# Designing a minibinder for a CheX-like protein

The target is a bacterial chemotaxis phosphatase CheX-like domain-containing protein: MSSISSLDLKTLITRSVCDVFDTMLSMKVESIEDKTSELSNGHQIVGTVGFAGTVLGNLNLHVGKELAYQMTAAMMDMETDEIEGDEEVHDVIGELCNMISGDLKSRLCDSGHACDLSIPSITSGKQFKIESKGWDRNEQYGFCCGDHTALVAVYMKSAN

The starting binder has 82 residues: MVSESVKAELRTQILALELEGEGERYQKLHSSKALEEFVEILEDIGIDFDYDYGTLSVIIDLDPLEDDREEYIERIEEVLEQ

The two are predicted to dock like this:
Amino acid sequence: MSSISSLDLKTLITRSVCDVFDTMLSMKVESIEDKTSELSNGHQIVGTVGFAGTVLGNLNLHVGKELAYQMTAAMMDMETDEIEGDEEVHDVIGELCNMISGDLKSRLCDSGHACDLSIPSITSGKQFKIESKGWDRNEQYGFCCGDHTALVAVYMKSAN
Amino acid sequence: MVSESVKAELRTQILALELEGEGERYQKLHSSKALEEFVEILEDIGIDFDYDYGTLSVIIDLDPLEDDREEYIERIEEVLEQ
Repeated sequence: MSSISSLDLKTLITRSVCDVFDTMLSMKVESIEDKTSELSNGHQIVGTVGFAGTVLGNLNLHVGKELAYQMTAAMMDMETDEIEGDEEVHDVIGELCNMISGDLKSRLCDSGHACDLSIPSITSGKQFKIESKGWDRNEQYGFCCGDHTALVAVYMKSAN
Repeated sequence: MVSESVKAELRTQILALELEGEGERYQKLHSSKALEEFVEILEDIGIDFDYDYGTLSVIIDLDPLEDDREEYIERIEEVLEQ
């Protein structure tokens, strides 16, 4: 049985994000070390999936609204001006967040940490601070996709 | 008694409060019973919301919560311990 402190989240999350973007969206992303914690002062959309079991936590996918629309258009094989409303964008961001979270769940299960995933939630707005307190692991991973930045934040702790 | 699935949504509501900023949270629930349980908890805590039984969804404006976010987080944590 492995402690959650020994998990190599960086490798897992980096591969998962790159694979999901490539496979589902035909988009190339690259990991970046010089992450600007502020994605921008523009509008952001954050997909969140919680997990609970022997480990408690959540995984968060942060993208700017412009990138979110491009991702939605790519996944649905349409043009951005064909997207009729934010609901489709929220559904796509939530589903992509769920795919990345599923990869994390699989690794947690392989390490002896059974957990269940929540239904994705969406937080849409401006000037979000990208930190949360009270976790044993608090990891943030930046990516560039063309001229845009995406961020994945993972927070987790032992349930007991 | 709060169901485990509603507890999961309450945990992500804590994260939404911790993000600090202007915006809205959009949350779907898996059933009418879960939706009723979730909105009852939000009412008890004092968080305003809109909801739609047809889509089983809740919309929470985060702007009014900004000044009291630590107090709302504490109230949610108390519910999670029940």

The binder's first strand pairs with target residues I122 to K126, its first helix lies across the target's sheet, and target helix residues H90 and D91 flank the site. Structures and binding outcomes here are all computed, and none is measured. Each round changes the best design so far and is compared with it.

## Round 1: E22→W + Y26→Q

What happens when the binder's strand gains one aromatic ring and loses another?

Result: Predicted affinity is lower, so the starting design stays. Both positions keep their backbone hydrogen bonds, and W22 adds contact with target Q127. Y26 rests against target H90 and I122, whereas Q26 offers a hydrogen bond to H90 in place of that packing, possibly a poor trade.

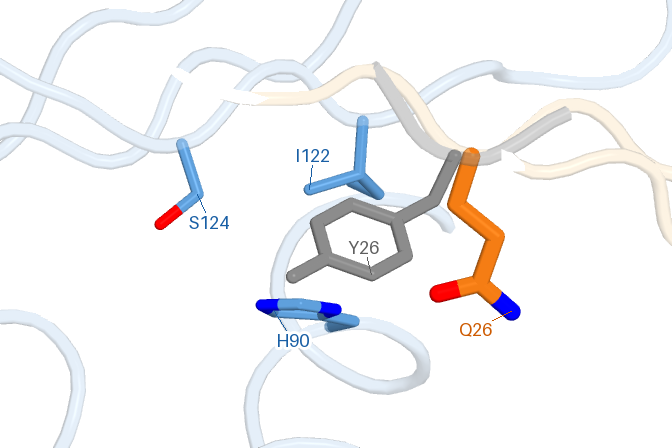
Y26→Q beside target H90, I122 and S124, with the old side chain gray, the new one orange and target residues blue. These views use one predicted model apiece and draw its polar contacts as dashes; only those that persist from model to model count as bonds in the text.

## Round 2: R11→K + E20→Y

How do a different helix cation and an aromatic loop residue fare?

Result: The pair is predicted to weaken binding and is dropped. Position 11 stays peripheral. Y20 hydrogen-bonds to target E131 but cannot keep E20's salt bridge to target K129, and binder L19 loses its backbone bond to K129.

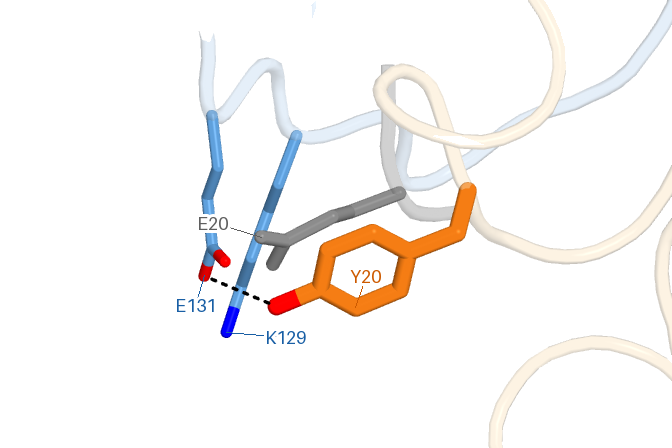
E20→Y with target K129 and E131.

## Round 3: L15→V + L19→M

What comes of reshaping two hydrophobic helix residues?

Result: Predicted affinity is higher, and both changes are carried forward. V15 keeps contact with target N58 and trades Y155 for T48. Flexible M19 retains target T123 and F128 and also reaches V46. Together they may fit the sheet more closely.

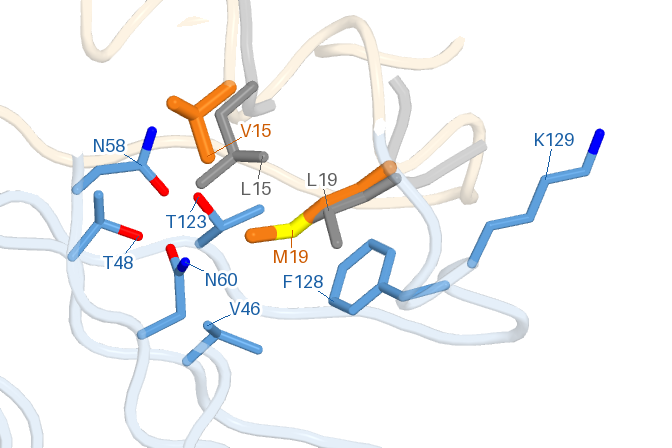
L15→V + L19→M with target V46, T48, N58, T123 and F128.

## Round 4: A8→L + R11→E + E22→D + Y26→L

What if the helix gains bulk and negative charge while two strand residues shrink?

Result: The set is computed to be strongly unfavorable and is discarded. The binder can no longer be placed reliably, so its contacts cannot be read. Losing Y26's ring beside target H90 and I122 is one possible cause.

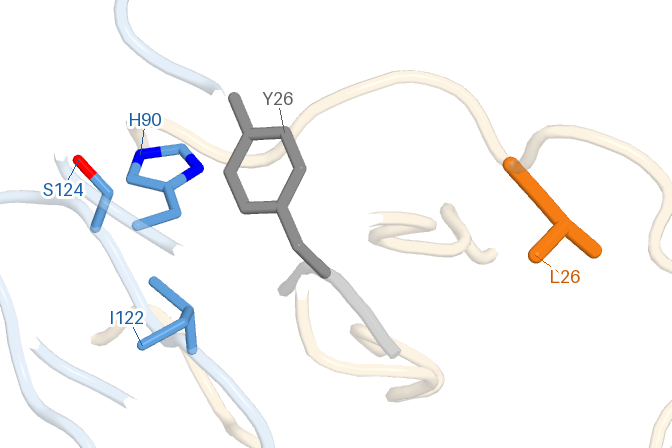
Y26→L, laid onto the earlier pose, with target H90, I122 and S124.

## Round 5: E9→Y + T12→R + V15→Q + M19→Q

How does the helix respond to a tyrosine, an arginine and two glutamines?

Result: Predicted affinity is much lower, and none is kept. R12 and Q15 hydrogen-bond to target S118 and N58, respectively, while Y9 only grazes I119. Q15 gives up packing against target T48, and Q19 loses V46 and T123, suggesting that polar bonds poorly replace this hydrophobic contact.

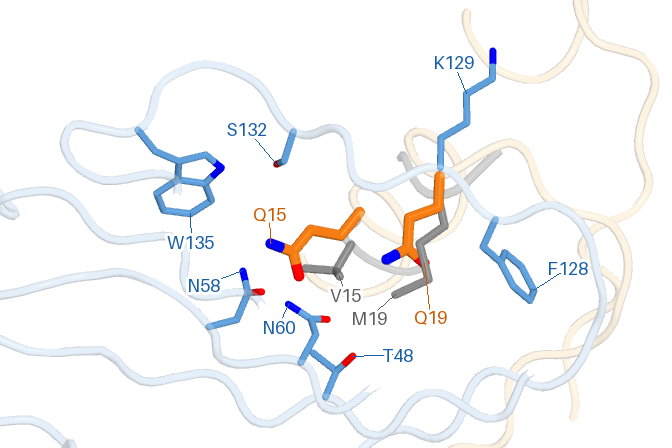
V15→Q + M19→Q with target T48, N58 and F128.

## Round 6: E22→D + L62→E

What follows from shortening a strand acid and charging a loop leucine?

Result: This is predicted to weaken binding greatly and is set aside. D22 keeps the backbone bond to target K126, but binder E20 loses its salt bridge to target K129. E62 brings charge near target F128, which may be costly, though the contact is faint.

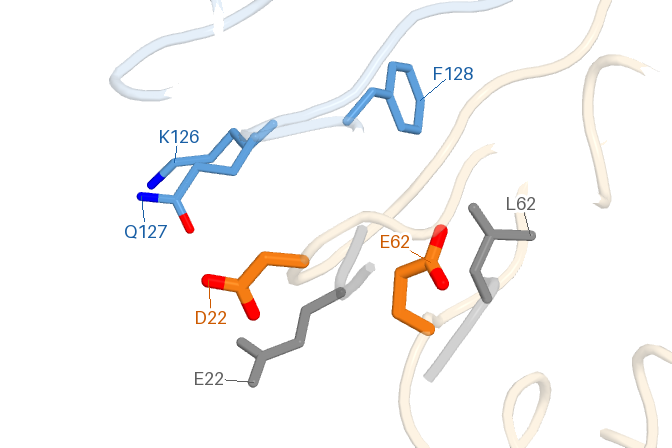
E22→D + L62→E with target K126, Q127 and F128, the old binder laid onto the new pose.

## Round 7: V15→I + R25→K

Do conservative swaps in helix and strand matter?

Result: Predicted affinity is essentially unchanged, so the round 3 design stays. I15 still meets target N58 but loses T48, and K25 lacks R25's hydrogen bond to target S121. A new bond from binder E9 to the target's I119 backbone may compensate.

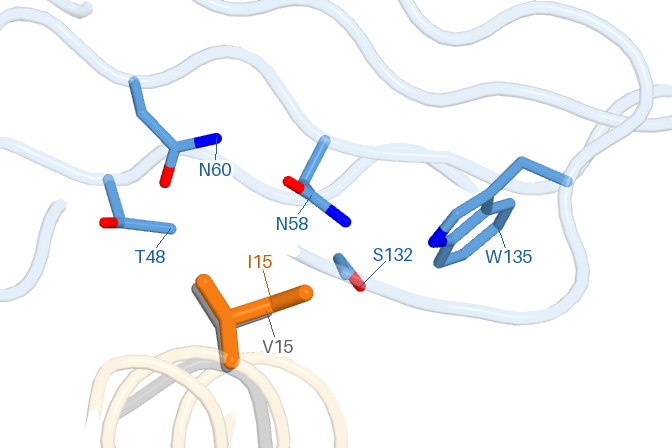
V15→I with target T48, N58 and N60.

## Round 8: E20→K + Y26→L

What about reversing a loop charge and making a strand aromatic aliphatic?

Result: Predicted affinity falls sharply, and both are dropped. K20 switches the salt bridge from target K129 to E131. L26 loses target H90 and I122, its backbone bonding to S124 instead. As in round 1, the ring's packing may be missed.

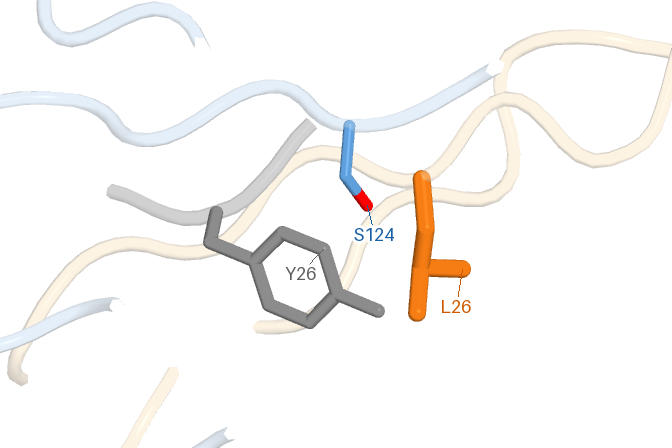
Y26→L with target S124, the old binder laid onto the new pose.

## Round 9: E24→F + K28→I

How do two charged strand positions take to hydrophobic residues?

Result: The pair is computed to be highly unfavorable and is not kept. No dependable binding arrangement emerges. Previously, E24's backbone paired with target S124 and K28 formed a salt bridge to target D91, which isoleucine cannot make.

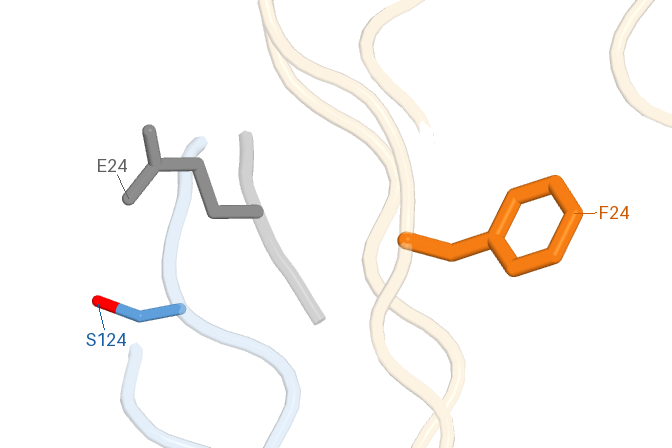
E24→F, laid onto the earlier pose, with target S124.

## Round 10: E20→Q + G21→M

What if the loop loses a charge and the strand's opening glycine gains a side chain?

Result: Predicted affinity is far lower, so neither stays. Q20 loses the salt bridge to target K129. M21 presses against target T123, G125 and F128, which glycine approaches only loosely if at all, so the added contact may reflect crowding.

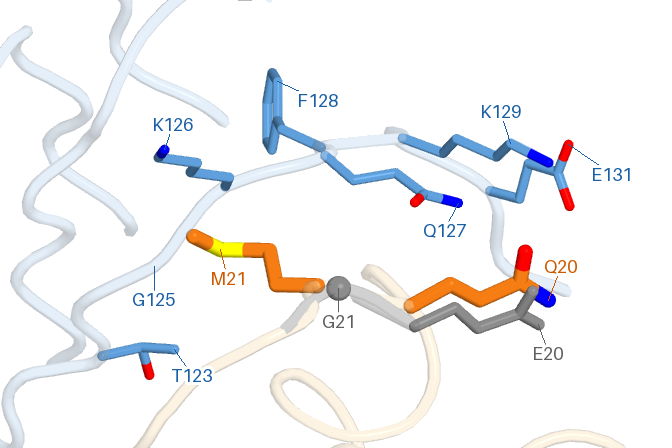
E20→Q + G21→M with target T123, G125, F128 and K129.

## Round 11: V15→L + M19→N

How does the helix fare with leucine restored and a short amide nearby?

Result: The pair is predicted to weaken binding substantially and is dropped. L15 regains its original contacts. N19 keeps the backbone bond to target K129 but loses V46, T123 and F128. This design differs from the start only at 19, pointing to a need for hydrophobic bulk there.

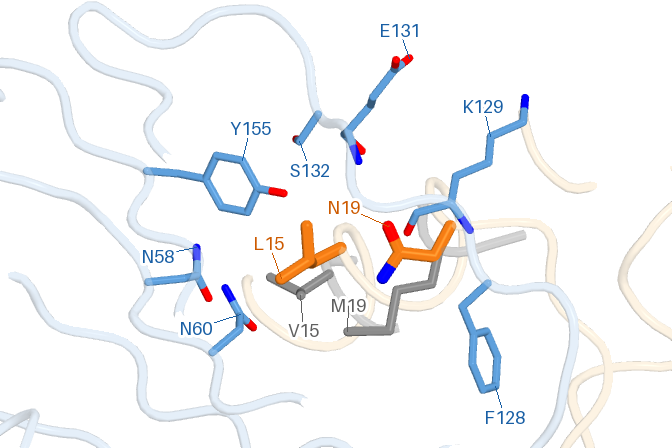
V15→L + M19→N with target N58, F128, K129 and Y155.

## Round 12: T12→N + E20→T + R25→G + T55→K

What do changes spread over helix, strand and loops produce?

Result: The set is predicted to strengthen binding, and all four are carried forward. N12 keeps T12's contact with target T48, while its amide, both donor and acceptor, hydrogen-bonds to S118, S121 and the backbones of G50 and I119. T20 exchanges the K129 salt bridge for contact with target T123 and F128. G25 gives up the bond to target S121, and K55 forms a new salt bridge with target E87. Their individual shares are unresolved.

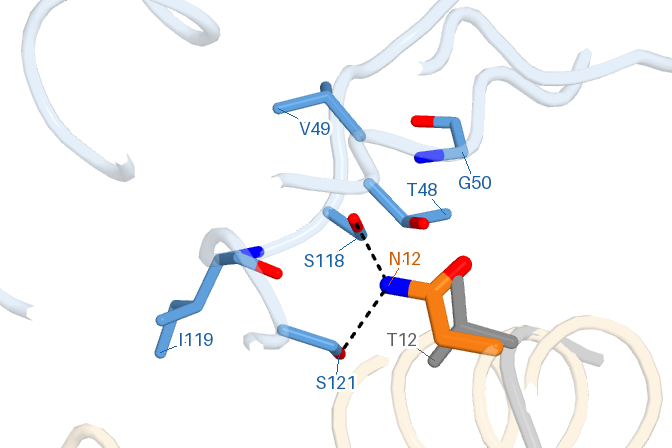
T12→N with target T48, G50, S118, I119 and S121.

## Round 13: E9→Y + N12→R + T20→E + G25→Q

What happens with larger side chains in helix, loop and strand?

Result: Predicted affinity drops steeply, and the round 12 design stays. Y9 loses E9's bond to the target's I119 backbone. Of N12's hydrogen bonds, R12 keeps only that to target S118, perhaps being too long for the space. E20 recovers target K129 but leaves T123 and F128, and Q25 adds little.

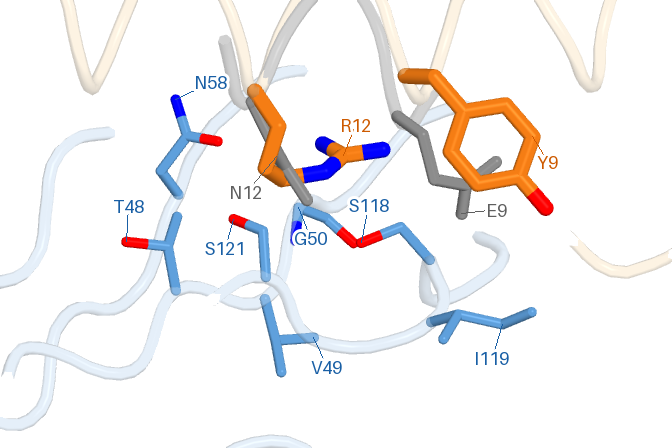
E9→Y + N12→R with target T48, G50, S118, I119 and S121.

## Round 14: G21→A + E24→S

How do two small residues suit the strand?

Result: They are computed to be very unfavorable and are discarded. A21 contacts target Q127 and F128 but loses glycine's backbone bond to K126. Binder S24 loses its pairing with target S124. Even a methyl at 21 may disturb the strand.

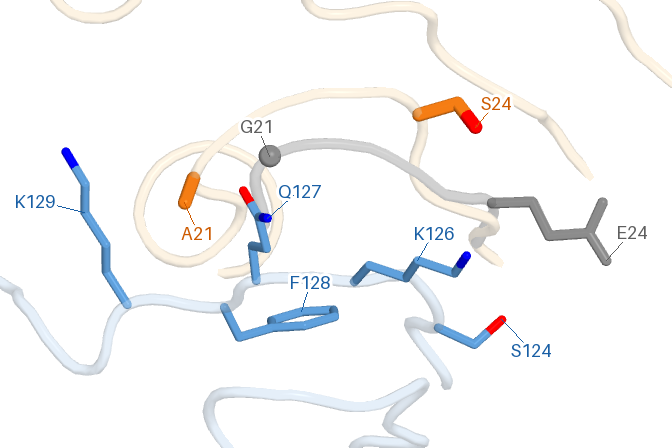
G21→A + E24→S with target S124, K126, Q127 and F128.

## Round 15: R11→F + V15→L + G21→W + E22→Q

What do two aromatics and two milder swaps do across helix and strand?

Result: Predicted affinity is much lower, and none is kept. F11 finds no lasting partner, L15 loses target T48, and Q22 keeps its backbone bond to target K126. W21 leans on target K129 but loses the backbone bonds to K126 and Q127, again suggesting little room here.

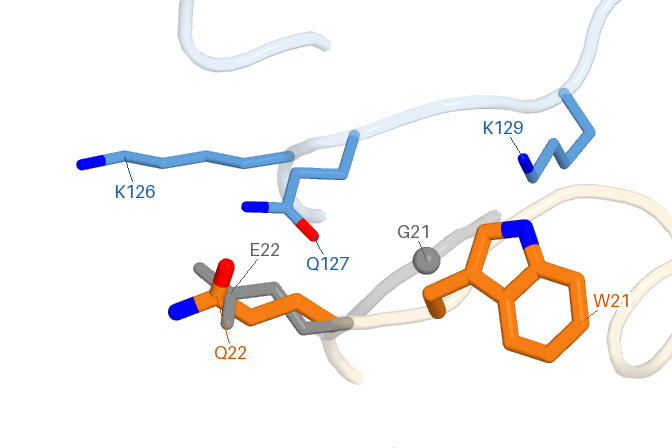
G21→W + E22→Q with target K126, Q127 and K129.

## What the target wants

The best design comes from round 12, with far higher predicted affinity than the start and a confidently modelled interface: MVSESVKAELRNQIVALEMTGEGEGYQKLHSSKALEEFVEILEDIGIDFDYDYGKLSVIIDLDPLEDDREEYIERIEEVLEQ

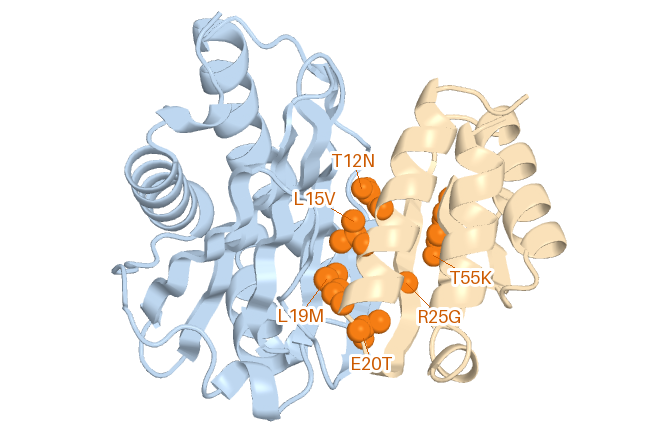
The final complex, with the target pale blue, the binder pale orange and changed side chains as orange spheres.

The predictions favor a binder strand that pairs backbone to backbone with target I122 to Q127, with glycine at 21 and tyrosine at 26 against target H90 and I122. On the helix, they favor a compact hydrophobe at 15, methionine at 19 over target V46, T123 and F128, and a short amide at 12 among the polar groups around target S118 and S121. Binder T20 extends the packing, while lysines at 28 and 55 complement target D91 and E87.

They disfavor polar residues at 19, any tested side chain at 21, losing the ring at 26, and tyrosine at 9 together with arginine at 12. Because changes came in groups, most of these preferences remain inferences.